The target was the medium/long-chain acyl-CoA thioesterase YigI from Anaerobacillus.

Target sequence: MDTKQKLIEEFNNFINEATLEDVDVVTSLLKSAKEKQVGKFRSYLSAIMQVESRFLENGDYEMRIPIQPVVHNPLKMVHGGITASLIDTAMGSLVYQSLPEHMATVTTELKVNYLKAGIGKELICIATIVHRGRSIYVCEAKVYNNEDSLIAIGTGSFFIIKQRKVY

Starting minibinder: SLRPRTEEDIRALVARVRRRYGRYSPYHGARVAFHQAYGGNARPPTPEDREDIRNLARLVRAAARGDVPAARRAFLRLRPRVREYLA

Predicted complex (target, then binder):
């Protein structure tokens, strides 16, 4: 049985016993896979999280994600690791896009302080560059929910490298 | 789009670009301007988008230096939507 046929069989077995929430989650995962496939997102993680982003007029970078079952912890709040991923991605994307085309960046430090439960309709991360070094950028970020509640704060350090082609 | 009238019109553009984007590195300012002109979409840039970003970076750099001829050249290479946003 090839990989595609095995997946179809496993999907049918899963669906036969799936809850409504299970169906909603799998539906969202299929949507994310399709969106990555057609190029709306560059990564599956961004697609799964349903990232939307923009630059603010003050130069800060806003990144938003809906709060969905696929990112819940057991208490139906946003998993702390997802909040950390949102912070890292927002700061890293801000630094990357602020560099010339032949430069890239890698995270060297990330710290997150979780202040309140991640509940609501969406999380909104605002990332700011606080230091532009020759080799290292430092950022800070704040995460709010859709009701302006401060959920988390973070800082990160980003090392600047020359971009290389990947085999 | 900017009508070729006087050097005064380009100097006004330079002052506006410097005021809005002069605090950033040229590429940071270019990304802010581009995103504002196109409505803030998180999508992979097209070749045309990348060309606008490069010319916006040239414009931001020229404006920071007060280099009016360089700013004019960069501005005229932008697609109409970006030029209209900046004008």
């Amino acid at each position: 049985m090839d990989t595609k046929q095995k997946l179809i069989e496993e999907f049918n077995n899963f669906i036969n016993e799936a809850t409504l929430e299970d169906v909603d989650v799998v539906t969202s995962l299929l949507k994310s896979a399709k969106e990555k496939q057609v190029g709306k997102f560059r990564s599956y993680l961004s697609a799964i999280m349903q990232v939307e982003s923009r630059f603010l007029e003050n130069g800060d970078y806003e990144m938003r994600i809906p709060i969905q079952p696929v990112v819940h912890n057991p208490l139906k709040m946003v998993h702390g690791g997802i909040t950390a991923s949102l912070i890292d991605t927002a700061m890293g994307s801000l630094v990357y896009q602020s560099l010339p085309e032949h430069m890239a960046t890698v995270t060297t430090e990330l710290k997150v302080n979780y202040l309140k439960a991640g509940i609501g309709k969406e999380l909104i991360c605002i990332a700011t560059i606080v230091h532009r070094g020759r080799s290292i950028y430092v950022c800070e970020a704040k995460v709010y929910n859709n009701e302006d509640s401060l959920i988390a704060i973070g800082t990160g350090s980003f090392f600047i490298i020359k971009q290389r082609k990947v085999y | 789009s900017l009508r070729p009238r006087t050097e005064e019109d380009i100097r006004a553009l330079v002052a506006r670009v410097r005021r809005r984007y002069g605090r950033y590195s040229p590429y940071h300012g270019a990304r802010v301007a581009f995103h504002q002109a196109y409505g803030g979409n998180a999508r992979p840039p097209t070749p045309e988008d990348r060309e606008d970003i490069r010319n916006l970076a040239r414009l931001v750099r020229a404006a920071a230096r007060g280099d009016v001829p360089a700013a004019r050249r960069a501005f005229l290479r932008l697609r109409p939507r970006v030029r209209e946003y900046l004008a």

Nothing here was measured: the structures and the effects on binding were all computed, and are best read as plausible estimates.

## Round 1: Tyrosine at 28

The first substitution was H to Y at position 28, in the binder's second helix. The histidine lay against target F55, G59, S98 and R132, hydrogen bonding to R132 and to the G59 backbone. The predicted effect was strongly negative. The variant could not be placed reliably on the target, probably because the longer tyrosine could not reproduce the imidazole's hydrogen bonds in so enclosed a site.

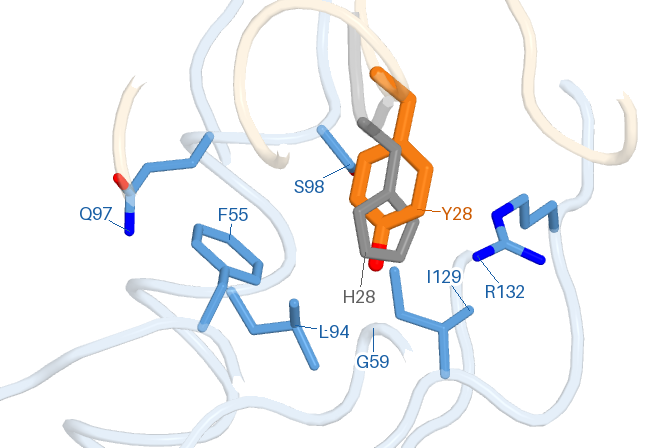
H to Y at binder position 28, with the old side chain gray, the new one orange, and target residues including F55, G59, S98 and R132 blue. These views use one predicted model apiece and draw its polar contacts as dashes; the text counts only contacts that most of the models share.

## Round 2: Leucine at 27

Next door, Y to L at position 27 replaced a ring that rested on L99 and P100 in a target loop. Computed binding went down sharply, and no dependable binding mode emerged. Leucine is hydrophobic too, so the trouble may have been how its shape met that loop.

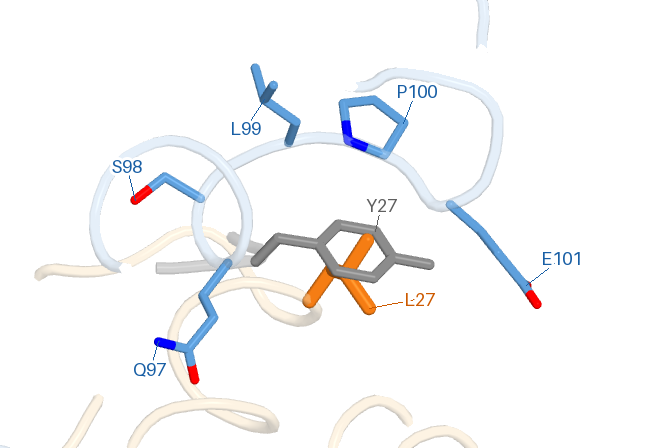
Y to L at binder position 27, beside target residues Q97 through E101.

## Round 3: Phenylalanine at 31

Binder R31, also in helix 2, leaned on target F55 and Q97 and hydrogen bonded to the Q97 backbone. R to F at position 31 ranked far lower than the incumbent, with no convincing complex to inspect. A phenyl ring might pair with target F55, but it cannot donate a hydrogen bond, which likely mattered.

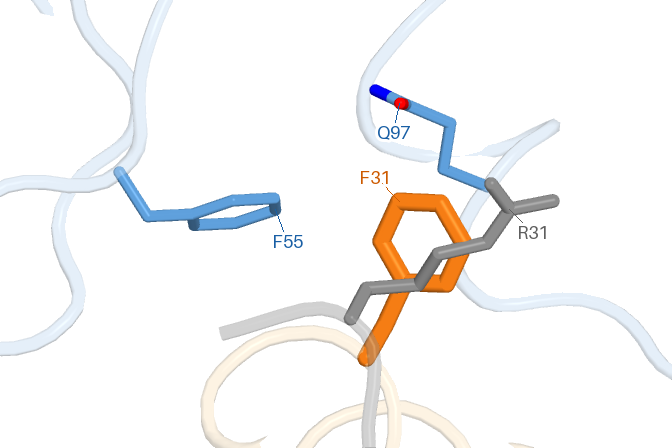
R to F at binder position 31, with target F55 and Q97.

## Round 4: Serine at 28

H to S at position 28 put a small polar group in place of the ring that linked target G59 and R132. This was predicted to be very harmful, and the binder's placement became uncertain. Serine can hydrogen bond, but it was presumably too short to span those partners or fill the space beside target F55 and S98.

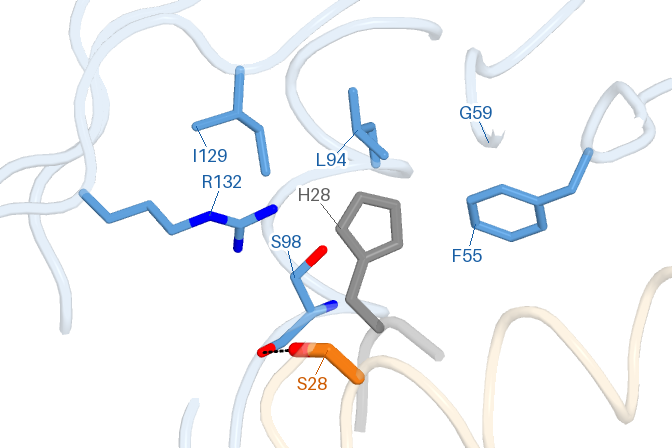
H to S at binder position 28, among target F55, G59, L94, S98, I129 and R132.

## Round 5: Tryptophan at 27

Y to W at position 27 enlarged the ring lying on target L99 and P100. Predicted affinity was much lower. No trustworthy arrangement of the chains was found, so aromatic character alone was apparently insufficient. The indole may have been too bulky to settle against the loop.

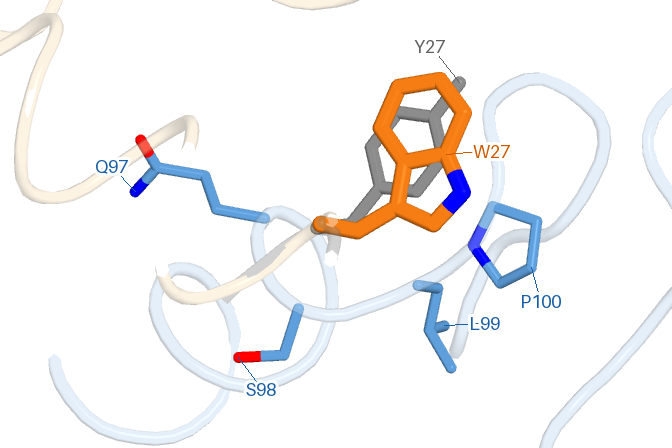
Y to W at binder position 27, with target Q97, S98, L99 and P100.

## Round 6: Lysine at 31

R to K at position 31 kept the positive charge on the side chain that met target F55 and the Q97 backbone. Computed binding fell steeply, leaving the interface undefined. Charge alone did not seem to be the point: arginine's flat guanidinium offers reach, a packing surface and a hydrogen bond geometry that lysine's amine does not match.

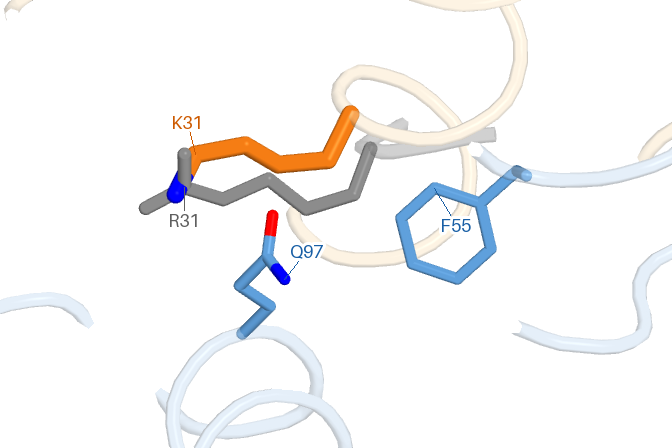
R to K at binder position 31, next to target F55 and Q97.

## Round 7: Serine at 27

Y to S at position 27 retained a hydroxyl but removed the ring covering target L99 and P100. The variant ranked far lower, and the starting design remained the incumbent. There were no reliable contacts to read, but serine would offer little to those nonpolar side chains.

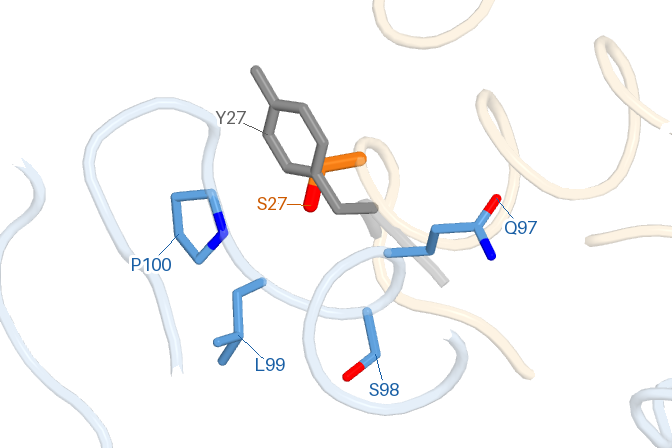
Y to S at binder position 27, facing target Q97 through P100.

## Round 8: Valine at 36

Farther along helix 2, Q to V at position 36 changed a residue that only grazed target E57. The predicted effect was positive, and this variant became the incumbent. Valine made just glancing contact with target F55 and E57. A compact nonpolar group may have suited this edge of the site, though such light contacts did not really explain the gain.

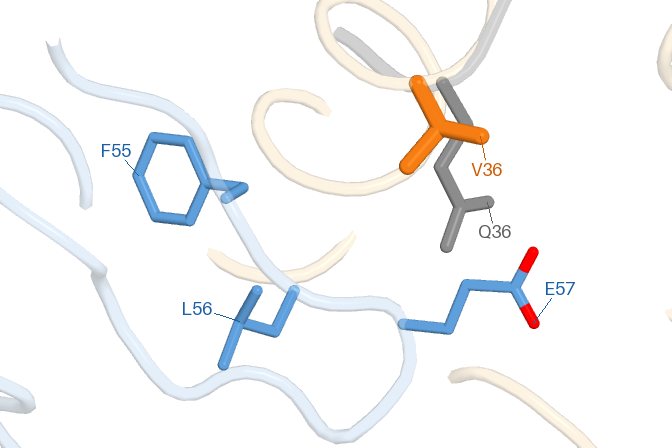
Q to V at binder position 36, near target F55, L56 and E57.

## Round 9: Leucine at 24

In the loop before helix 2, binder Y24 lay against target N58 and G59 and hydrogen bonded to the N58 backbone. With Y to L at position 24, computed binding went up, so L24 joined V36 in the incumbent. Leucine kept the contact with target G59 and gave up the hydrogen bond. That bond was apparently dispensable, and a smaller hydrophobic side chain may have fitted this turn of the target more easily.

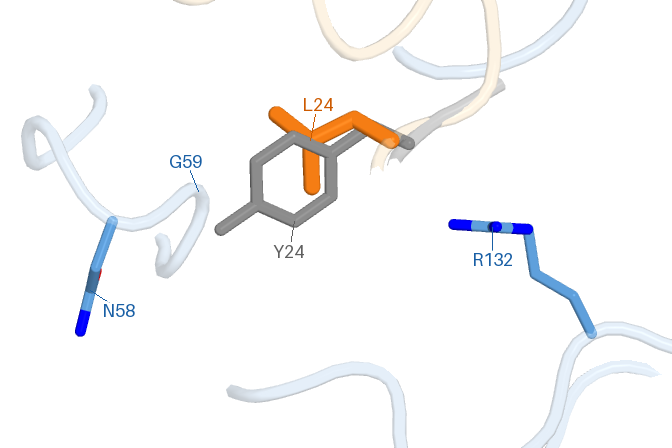
Y to L at binder position 24, with target N58, G59 and R132.

## Round 10: Leucine at 31

R to L at position 31 replaced the arginine that still contacted target F55 and Q97 and bonded to the latter's backbone. Predicted affinity was far lower than the incumbent's, and the binder had no well-defined seat on the target. As with phenylalanine, nonpolar surface seemed a poor exchange for a long side chain with a hydrogen bonding tip.

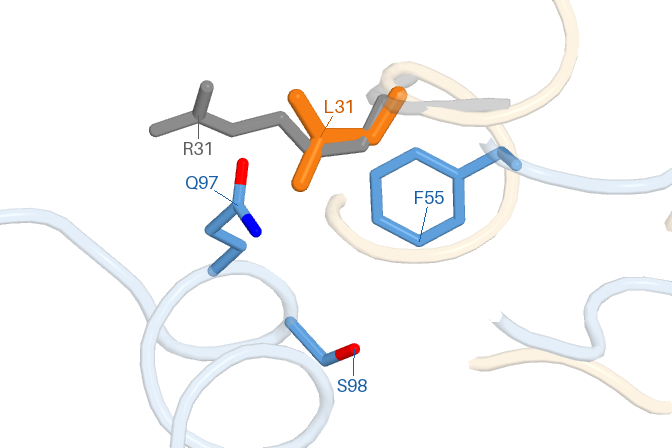
R to L at binder position 31, beside target F55, Q97 and S98.

## Round 11: Isoleucine at 27

Y to I at position 27 exchanged the ring on target L99 and P100 for a beta-branched side chain. The substitution was predicted to be harmless but brought no clear gain, so Y27 stayed. Isoleucine touched target S98, L99 and P100, suggesting that well-shaped hydrophobic bulk could stand in for the ring. Its contrast with leucine might reflect branching, but leucine had been tested before the binder carried L24 and V36, which may have made this position more forgiving.

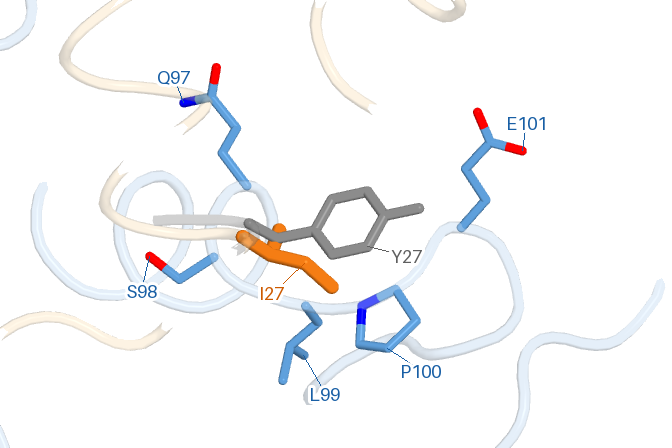
Y to I at binder position 27, alongside target Q97 through E101.

## Round 12: Asparagine at 54

In helix 3, binder R54 lay against target E101 and formed a salt bridge with it. R to N at position 54 left computed binding essentially unchanged, and the incumbent was retained. Asparagine had no persistent contact with the target. The salt bridge therefore seemed to contribute little, as is common when water competes for both charges.

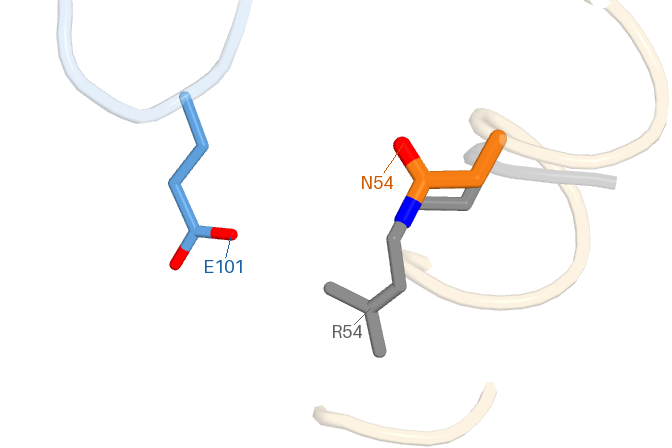
R to N at binder position 54, with target E101.

## Round 13: Asparagine at 50

R to N at position 50, also in helix 3, removed a positive charge that sat near another, target K165. The predicted effect was neutral, and the substitution was not kept. Asparagine found no lasting partner, while binder S25 gained a hydrogen bond to the target S98 backbone. Any repulsion from the arginine had probably been minor.

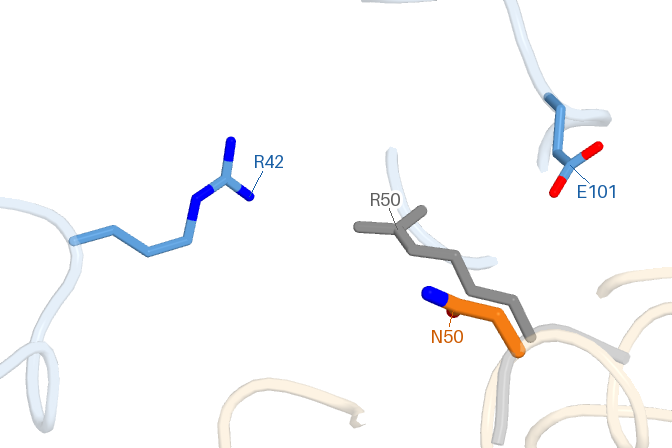
R to N at binder position 50, with target R42 and E101.

## Round 14: Glutamine at 36

V to Q at position 36 restored the starting residue where valine brushed target F55 and E57, now with binder L24 present. It ranked about level with the incumbent, which kept V36. The glutamine hydrogen bonded to the target F55 backbone, perhaps making up for whatever valine supplied. Valine's advantage in round 8 thus looked dependent on context.

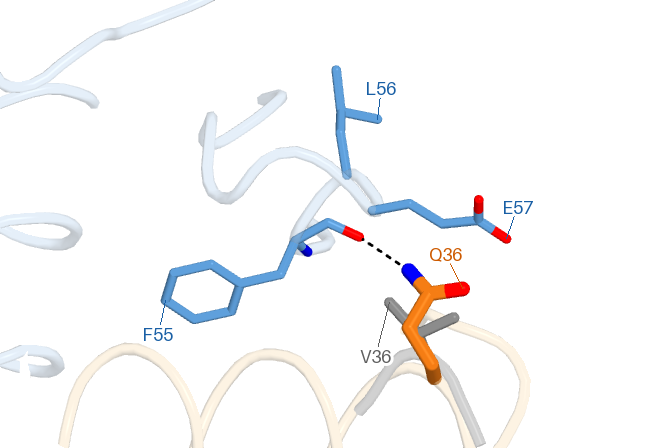
V to Q at binder position 36, beside target F55, L56 and E57.

## Round 15: Valine at 42

A to V at position 42 enlarged a binder loop residue whose backbone hydrogen bonded to that of S53, in a target strand. This was predicted to be helpful, and V42 entered the incumbent. Valine preserved the bond and added packing against target S53 and R54. Binder N41 also gained a hydrogen bond to the S53 backbone, while binder V32 lost contact with target F55. Valine favors an extended backbone, so it may have steadied the loop along the strand as well as covering more surface.

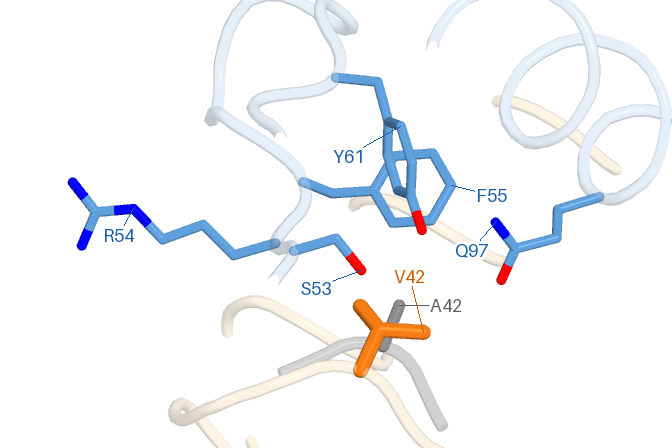
A to V at binder position 42, with target residues including S53, R54 and F55.

## Round 16: Lysine at 24

L to K at position 24 introduced a charge where leucine now only skimmed target G59 and R132. Computed binding went down a long way, and L24 stayed. Lysine hydrogen bonded to the target N58 backbone. Elsewhere, binder H28 gained packing and a hydrogen bond with target R132, binder R31 gained a bond to target Q97, and binder S25 lost its contact with R132. These contacts did not account for so large a drop. Repulsion from target R132, or the cost of partly burying a charge, may have been responsible.

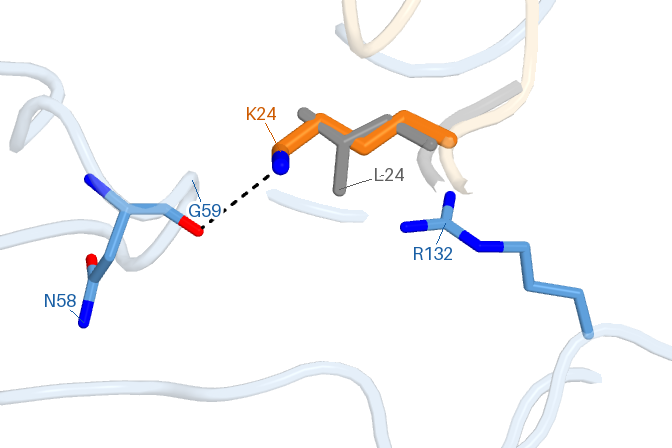
L to K at binder position 24, near target N58, G59 and R132.

## The best design and what the predictions favored

The best design came from round 15 and ranked far higher than the start, with a confidently predicted interface. It carried Y to L at position 24, Q to V at position 36 and A to V at position 42.

Final sequence: SLRPRTEEDIRALVARVRRRYGRLSPYHGARVAFHVAYGGNVRPPTPEDREDIRNLARLVRAAARGDVPAARRAFLRLRPRVREYLA

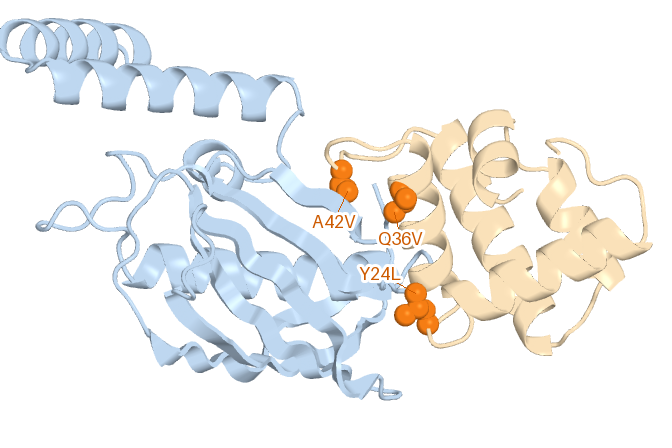
The whole final complex, with the target pale blue, the binder pale orange, and side chains that differ from the start as orange spheres.

The predictions favored an interface built on binder positions 27, 28 and 31. In the final complex, H28 bonded to the target G59 backbone and nestled against target L94 and S98, and neither tyrosine nor serine had been able to replace it. R31 combined packing on target F55 and Q97 with a backbone hydrogen bond, and lysine, leucine and phenylalanine all ranked far lower. Position 27 called for a suitably shaped hydrophobic group over target L99 and P100. Tyrosine served, as did isoleucine in a later background, whereas leucine, tryptophan and serine were predicted to be very harmful in the starting one.

Around that core, the predictions favored modest nonpolar side chains: leucine at 24 near target G59, and valine at 42 along target S53 and R54. Position 36 accepted valine or glutamine once L24 was present, and either of the binder's arginines at 50 and 54 could become asparagine with little predicted effect. The things to avoid were lysine at 24, close to target R132, and the loss of the side chains at 28 and 31 that both packed against the target and hydrogen bonded to its backbone.